# Stepwise mutation of a nanobody against a PDDEXK-like domain protein

The target is the putative exodeoxyribonuclease 8 PDDEXK-like domain-containing protein.

Target sequence: MSATWFKKFLACEAEALAELQGKWEPVMNSTALVVGNWLHSYFESEKAHAKFVDEHPEAISSQGPSKGHLKKDFKIAESMIEALSDDHDFNLLYQGDKEVIVTGEIGGYPWKGKIDCLNLKQGYFVDLKTTADIYKAYWNPETREKEPFVYAYNYPLQMAVYQELIKQQFGVDCKPYIVAVSKQDPPDKQAIDLPEYRLTNAMNQVLESQQHIQDAIKGEADPIQCGHCAYCRSTKKLESVVSADDLLID

Starting nanobody, numbered sequentially along the chain: QVQLVESGGGSVQPGGSLRLSCVVSGYTSNVVSTGWFRQVPGKGLEWVSGINTADSSAYYADSVKGRFTISQDNAKNTVYLQMNSLKPEDTAMYYCAALAIDPSTSSIYTYWGKGTQVTVSS

Predicted structure:
């Protein structure tokens, strides 16, 4: 299990299981994924970045007055790299082992993660995140309140999992830090920590939800359907008639 | 408080060598990394090198890789920058800096030395 896959299962077990089985291909913004990995490879090593750039010729414009130059999204990626590379605090903070694989067992099941920058001796790790706007508010339909991107993307779960896996593998309690950089011009940036209760609550959610998720993967339980994602809509059948009065939901 | 005092700057010919020292003192228990920055006249501050004080892992800007070596002597609370094969473009004010993270508040504090001048000219 990984934090990325577990979050998919928390959102919709039916969609996540169908994707895991190769029966469903969710719509993805492939450019956003490549841009994110453009940054991660840069801050990993010069060799890693050179290899990554060579593997992605689609980053270079092939037509018009921009021919032979970086496409817009990758020019933005270069600006984000410059904003972090020129930041004195980031250069001092982002020191440690890069792209570290960690493994362990949570709730009786195997887990793995990959840590962007791990500083075991100083007891912290750093996770790089790109976002459109660090201070953009997101609506949470469960709480009916606005929340920051960190909570909207459930990064506390990812950080809590990583913290636990580091503890199991290395015996060190490491504090998570998120460094966010925005796609704005010029880029915004922020070092972010998480309140301890957010990490505790995220780990409790993993422990409470994992058994049913694992049973669904094994075929021993029916996967929970969220009822509103693209996969759930694609598999929906007319099974009953509902009153128009029942179509209004809070 | 953390205090940093640089020394070892001076004038050298191109291809020469210098060794910078940074003595770190005060409440150093929260210091997680130490590094060197430089400021070329008319330009901004540029990161040069950093060292993780716990395991001595060293990091370098591309412009100095293979020419500069960062090291530390924990018994003397001193970080060194050995600069070899110096070029005129290495002429700058060199600053030692230390980053500390307060474990109770998670606040980041950066402490700076006064700098030491390095001049590379024929």
């Amino acid at each position: 299990m990984s934090a990325t896959w577990f979050k998919k299962f928390l959102a919709c077990e039916a969609e996540a299981l169908a994707e895991l089985q190769g029966k469903w291909e969710p719509v993805m913004n492939s450019t956003a994924l490549v841009v994110g990995n453009w940054l991660h490879s840069y801050f990993e090593s010069e060799k890693a970045h050179a290899k990554f750039v060579d593997e992605h010729p689609e980053a270079i414009s092939s037509q018009g007055p921009s021919k032979g130059h970086l496409k817009k999204d990758f020019k933005i990626a270069e600006s984000m790299i410059e904003a972090l590379s020129d930041d004195h605090d980031f250069n001092l903070l982002y020191q440690g082992d890069k792209e570290v694989i960690v493994t362990g067992e949570i709730g009786g099941y195997p887990w793995k993660g990959k840590i962007d920058c791990l500083n075991l001796k100083q007891g912290y790790f750093v996770d790089l995140k790109t976002t459109a706007d660090i201070y953009k508010a997101y609506w949470n339909p469960e709480t009916r309140e606005k929340e920051p991107f960190v909570y909207a993307y459930n990064y506390p779960l990812q950080m809590a999992v990583y913290q636990e896996l580091i503890k199991q593998q290395f015996g060190v309690d490491c504090k998570p830090y998120i460094v966010a950089v925005s796609k704005q011009d010029p880029p915004d940036k922020q070092a972010i920590d998480l309140p301890e209760y957010r990490l505790t609550n995220a780990m409790n959610q993993v422990l409470e939800s994992q058994q049913h998720i694992q049973d669904a993967i094994k075929g021993e339980a029916d996967p929970i359907q969220c009822g509103h994602c693209a996969y759930c809509r694609s598999t929906k059948k007319l099974e009953s008639v509902v009153s128009a009065d029942d179509l209004l939901i809070d | 408080q953390v205090q940093l005092v640089e020394s070892g700057g001076g004038s050298v010919q191109p291809g020469g060598s210098l060794r910078l020292s940074c003595v770190v003192s005060g409440y150093t228990s929260n210091v997680v990394s130490t590094g060197w920055f430089r400021q070329v006249p008319g330009k901004g501050l540029e990161w040069v090198s950093g060292i993780n004080t716990a395991d001595s892992s060293a990091y370098y800007a591309d412009s100095v890789k293979g020419r500069f070596t960062i090291s530390q002597d924990n018994a003397k609370n001193t970080v060194y920058l050995q600069m070899n094969s110096l070029k005129p473009e290495d002429t700058a004010m060199y600053y030692c800096a230390a980053l500390a993270i307060d474990p109770s508040t998670s606040s980041i504090y950066t402490y700076w030395g006064k700098g030491t001048q390095v001049t590379v000219s024929s």

All structures here are computed, so every effect on binding is a prediction rather than a measurement.

## Step 1: Asn52→Asp and Ser106→Gly

Asn52→Asp in CDR2 and Ser106→Gly in CDR3 together rank far better than the starting design, and this variant becomes the reference on which further mutations are made. Asp52 keeps the hydrogen bond to target Asn119 and now also bonds to and packs against target Gln122. Position 106 trades hydrogen bonds with target Lys175 and Asp193 for a backbone bond to target Tyr177.

Elsewhere, binder Val32 leaves target Tyr124 and gains a backbone bond to target Gln122, while binder Ile51 loses its backbone bond to target Gln95. Binder Phe37 and Ile108 settle against target Asn91 and Leu93, respectively. The carboxylate plausibly suits the target's amide donors, and glycine may let CDR3 approach the strand more closely, but their contributions cannot be separated here.

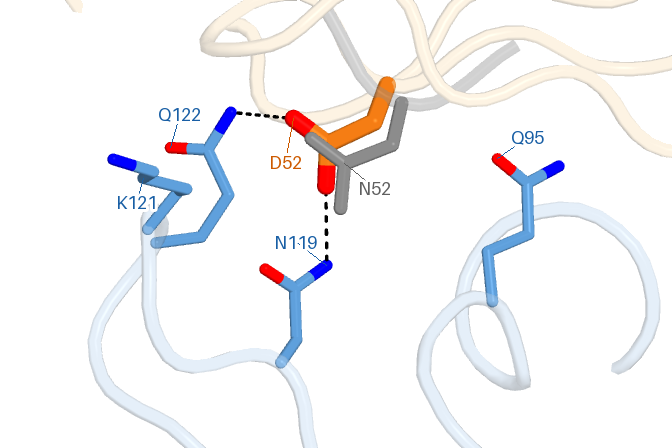
Asn52→Asp beside target Gln95, Asn119, Lys121 and Gln122, with the old side chain gray, the new one orange and target residues blue. The close-ups each come from a single predicted structure, whose polar contacts are dashed; the description keeps to bonds found in a majority of the models.

## Step 2: Asp55→Leu and Tyr59→Gln

The CDR2 mutations Asp55→Leu and Tyr59→Gln are expected to reduce affinity and are not kept. Asp55 rests against target Lys121, a complementary charge, whereas Leu55 finds no lasting partner and binder Ser56 takes over the contact. Gln59 preserves the tyrosine's packing with target Gln95 and its bond to the target Gly96 backbone, adding a bond to target Lys98 but no longer packing against Gly96.

Binder Asp52 loses its bonds to target Asn119 and Gln122, and binder Val32 exchanges its bond to Gln122 for contact with target Tyr124. These losses may outweigh the new bond.

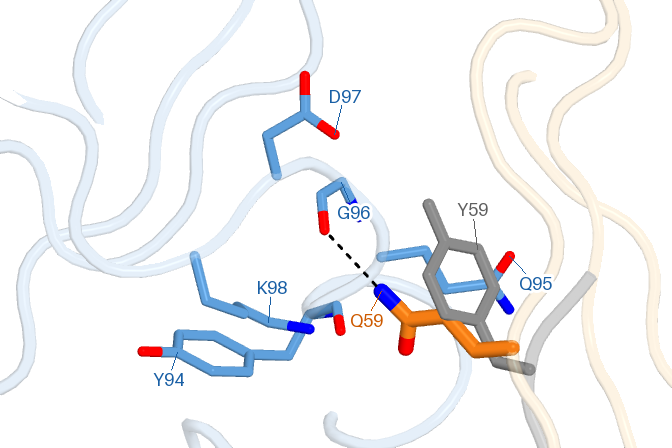
Tyr59→Gln with target Tyr94, Gln95, Gly96, Asp97 and Lys98.

## Step 3: Ser33→Asn and Gly50→Asp

With Ser33→Asn in CDR1 and Gly50→Asp in CDR2, the design ranks far worse, so the reference stands. In the reference, Ser33 bonds to the backbone of target Leu92, and Gly50 grazes target Gln95. The variant cannot be placed reliably on the target, leaving its contacts unknown. Both residues grow, so crowding is one possible cause.

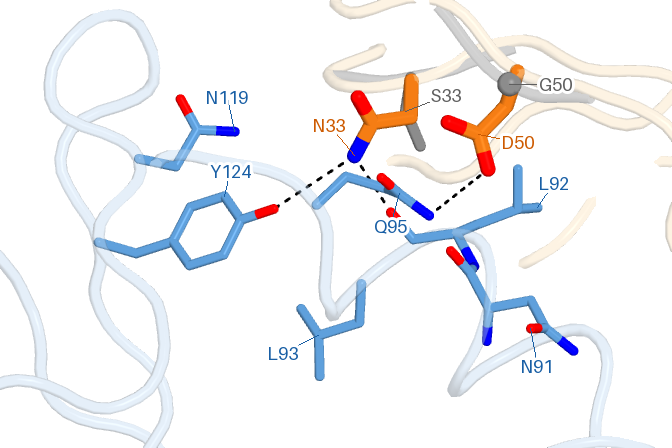
Ser33→Asn and Gly50→Asp among target residues including Asn91, Leu92, Leu93 and Gln95.

## Step 4: Ile51→Met and Asp52→Glu

Combining Ile51→Met and Asp52→Glu in CDR2 is expected to reduce affinity greatly, and neither is retained. Ile51 only brushes target Gln95, while Asp52 bonds to target Asn119 and Gln122. Glutamate keeps the charge, but its extra methylene could carry the carboxylate past those partners. Without a dependable model of this complex, that remains conjecture, and the methionine may also contribute.

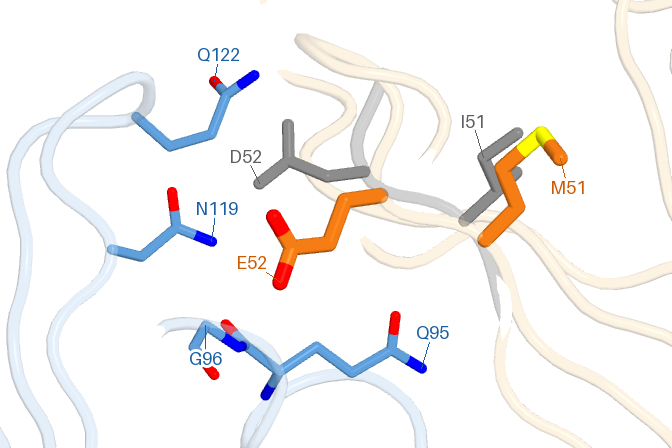
Asp52→Glu and Ile51→Met with target Gln95, Gly96, Asn119 and Gln122.

## Step 5: Ser33→Gly and Gly35→Glu

The CDR1 pair Ser33→Gly and Gly35→Glu ranks far worse and is dropped. The first mutation removes the side chain that bonds to the target Leu92 backbone. The second introduces a charge where glycine lightly meets the same leucine. No convincing bound arrangement emerges, perhaps because a carboxylate is costly to bury against a hydrophobic surface.

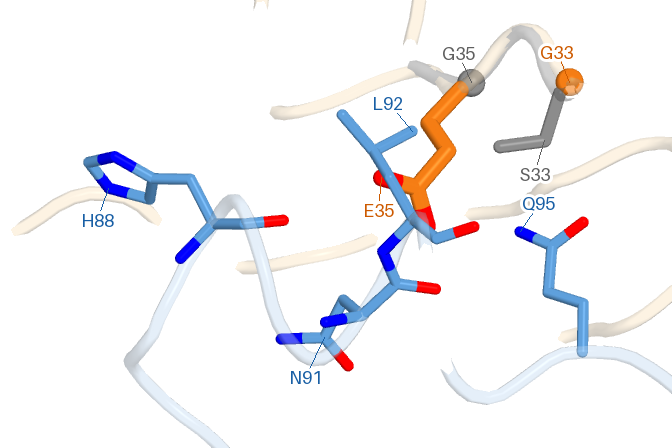
Gly35→Glu and Ser33→Gly in superposed models, with target His88, Asn91, Leu92 and Gln95.

## Step 6: Ser29→Pro and Ser107→Gly

Ser29→Pro in CDR1, made with Ser107→Gly in CDR3, is expected to enhance affinity, and both mutations enter the reference. Neither position holds a consistent target contact before or after, and binder Phe37 loses its packing with target Asn91. The contacts therefore do not explain the gain. Proline restricts the backbone and glycine frees it, so an effect on loop shape is possible.

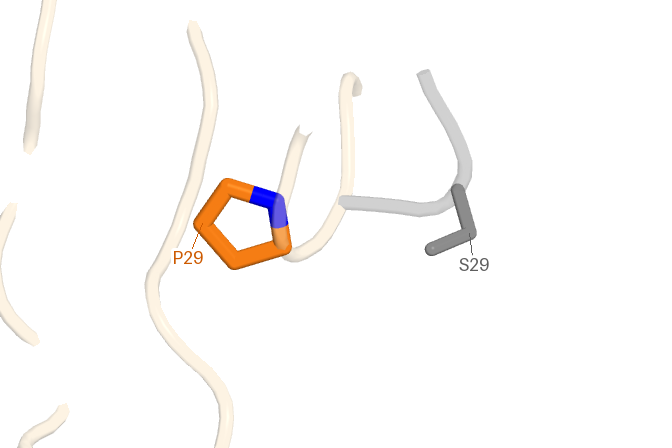
Ser29→Pro in superposed models, with no target residue near enough to draw.

## Step 7: Val32→Asn and Gly106→Tyr

The variant carrying Val32→Asn in CDR1 and Gly106→Tyr in CDR3 ranks far worse and is set aside. In the reference, Val32 lies against target Gln122 and bonds to it through the backbone, while the Gly106 backbone bonds to target Tyr177. The variant's placement is uncertain. An aromatic ring may obstruct the approach to Tyr177, although replacing the nonpolar valine could matter too.

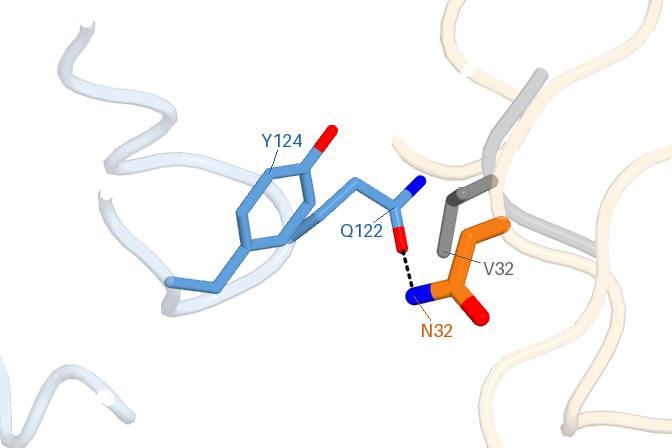
Val32→Asn next to target Gln122 and Tyr124.

## Step 8: Gly35→Arg and Gly106→Gln

Introducing Gly35→Arg and Gly106→Gln is expected to reduce affinity sharply, leaving the reference unchanged. Long side chains replace glycines that sit by target Leu92 and Tyr177, respectively. The model yields no trustworthy contacts for them, but a shortage of room at either site would fit this result and the earlier ones.

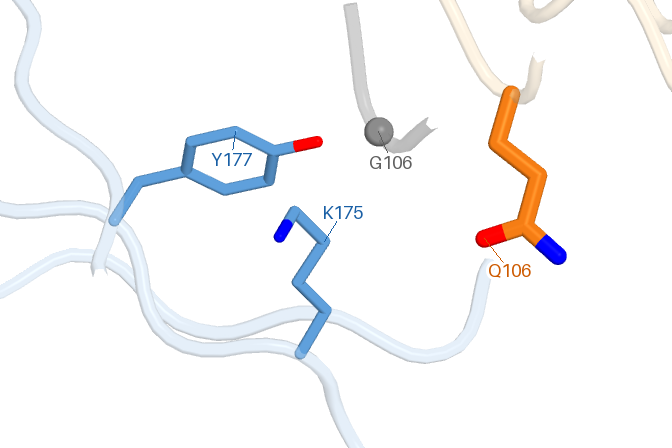
Gly106→Gln in superposed models, with target Lys175 and Tyr177.

## Step 9: Ile101→Leu and Gly106→Ser

In CDR3, Ile101→Leu with the reversion Gly106→Ser ranks worse and is not carried forward. Leu101 keeps the isoleucine's packing with target Tyr124 and Tyr177 and also reaches target Leu93. Ser106 regains its bond to target Asp193 but gives up the backbone bond to Tyr177. Binder Ile108 also comes away from Leu93 and Tyr177, suggesting that the loop as a whole sits less well.

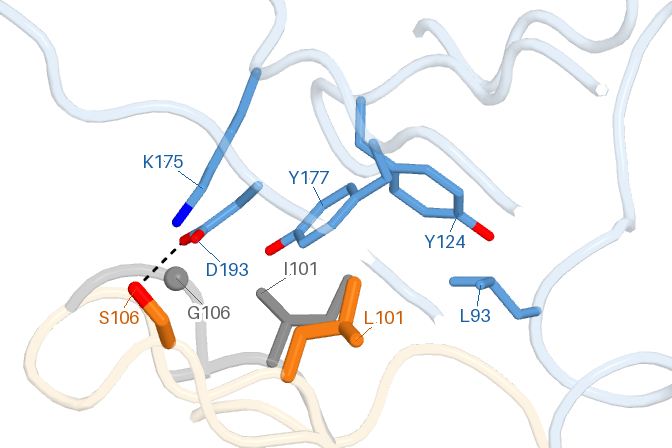
Ile101→Leu and Gly106→Ser with target Leu93, Tyr124, Lys175, Tyr177 and Asp193.

## Step 10: Tyr59→Pro and Leu99→Thr

A large reduction in affinity is expected from Tyr59→Pro in CDR2 and Leu99→Thr in CDR3, and both are discarded. Tyr59 lies on target Gln95 and bonds to the target Gly96 backbone, while Leu99 covers target Asp89, Leu92 and Leu93. The variant has no well-defined binding mode. Proline may distort the backbone besides removing the ring, and the smaller, polar threonine probably covers the leucines poorly.

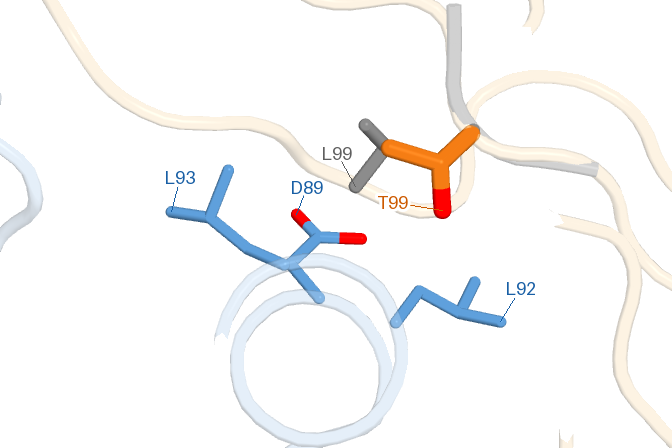
Leu99→Thr in superposed models, with target Asp89, Leu92 and Leu93.

## Step 11: Gly35→Met and Ile108→Val

Gly35→Met in CDR1 and Ile108→Val in CDR3 rank far worse, so the reference holds. Valine shortens a side chain that meets target Leu93 and Tyr177, and methionine adds bulk beside target Leu92. The new contacts cannot be assigned reliably. Acidic, basic and nonpolar replacements of Gly35 all accompany steep declines, which hints at a size limit, though none is tested alone.

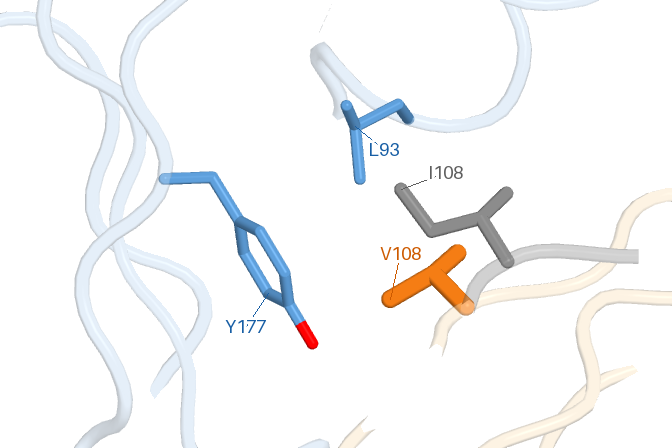
Ile108→Val facing target Leu93 and Tyr177.

## Step 12: Thr110→Gly

On its own, Thr110→Gly in CDR3 is expected to reduce affinity, and threonine stays. Thr110 forms a hydrogen bond with Asp89 on the target helix, whereas glycine scarcely reaches that residue. With no other contact changing, the missing hydroxyl is the likeliest cause, although added backbone flexibility may play a part.

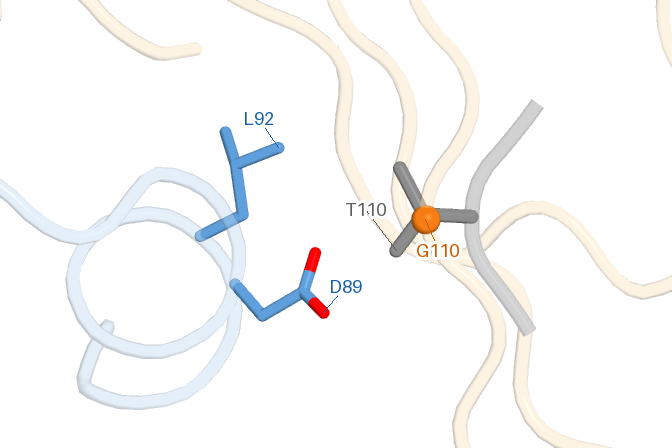
Thr110→Gly near target Asp89 and Leu92.

## Step 13: Ala54→Thr and Gly106→Phe

Pairing Ala54→Thr in CDR2 with Gly106→Phe gives a design that ranks far worse and is not adopted. Ala54 fits against target Lys121 and Gln122, and Gly106 supplies the backbone bond to target Tyr177. The variant's complex is too uncertain to interpret, but either the branched threonine or the phenyl ring could disrupt a close fit.

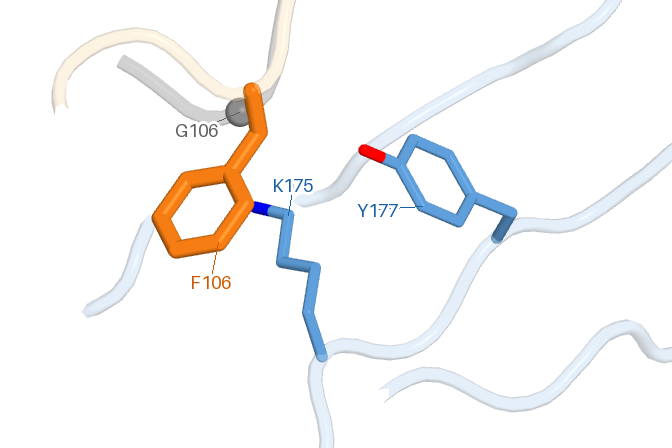
Gly106→Phe beside target Lys175 and Tyr177.

## Step 14: Thr34→Val

The single CDR1 mutation Thr34→Val ranks better and joins the reference. Both residues make only marginal contact with target Leu92, so the contacts offer no explanation. Valine replaces a hydroxyl with a methyl group at similar size, which may improve packing within the nanobody.

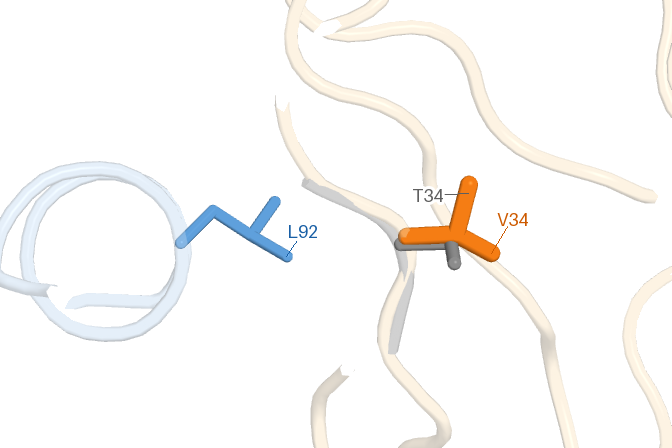
Thr34→Val with target Leu92.

## Step 15: Gly106→Ala

Gly106→Ala is expected to reduce affinity, and glycine is retained. Ala106 keeps the backbone bond to target Tyr177 and adds packing with target Lys175 and Tyr177, but binder Ser33 loses a hydrogen bond to target Gln95. This step isolates position 106, where even a methyl group carries a predicted cost. Glycine's small size or backbone freedom may help seat the binder, consistent with every other residue tried there.

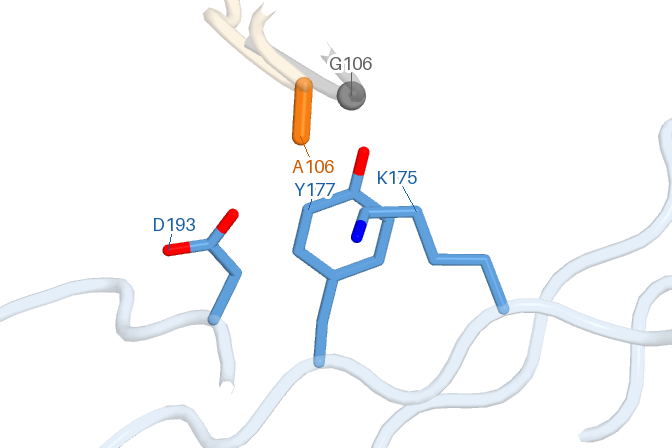
Gly106→Ala with target Lys175, Tyr177 and Asp193.

## Final design

The best design carries Ser29→Pro, Thr34→Val, Asn52→Asp, Ser106→Gly and Ser107→Gly. It ranks far better than the start, and its interface is predicted with confidence.

Final sequence: QVQLVESGGGSVQPGGSLRLSCVVSGYTPNVVSVGWFRQVPGKGLEWVSGIDTADSSAYYADSVKGRFTISQDNAKNTVYLQMNSLKPEDTAMYYCAALAIDPSTGGIYTYWGKGTQVTVSS

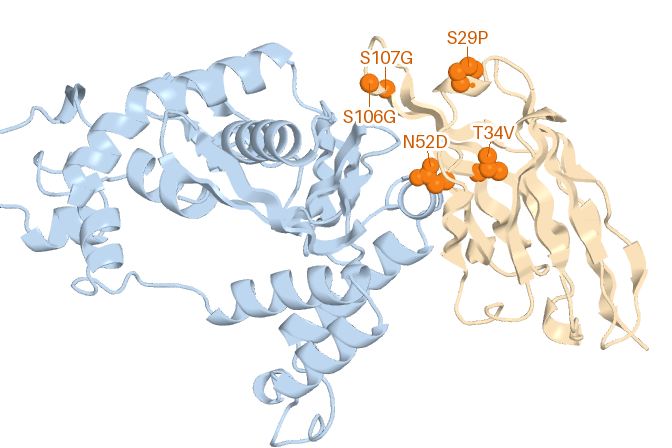
The final complex, with the target pale blue, the binder pale orange and side chains that differ from the start as orange spheres.

## What the predictions favor

The predictions favor nonpolar cover for the target's helix and nearby tyrosines. Binder Leu99 lies on target Leu92 and Leu93, Ile101 on target Tyr124 and Tyr177, and Ile108 on target Leu93 and Tyr177. The binder's framework, left unmutated, adds Phe37, Leu45 and Trp112 around target His88, and Trp47 against target Asn91.

Around this patch, the models favor well-placed hydrogen bonds. Binder Asp52 offers a short carboxylate to target Gln95, Asn119 and Gln122, a cluster also engaged by binder Ser33, Thr53 and the Val32 backbone. The hydroxyls of binder Ser33 and Tyr59 reach the target backbone at Leu92 and Gly96, and that of Thr110 meets target Asp89.

Single mutations support glycine at binder position 106, threonine at 110 and valine at 34, while the other tested preferences rest on paired changes. The predictions argue against adding a side chain at 106 or removing the one at 110. More tentatively, they disfavor bulk at 35 or 50, a longer acid at 52, replacement of Ser33 or Tyr59, and smaller side chains at 99 and 108.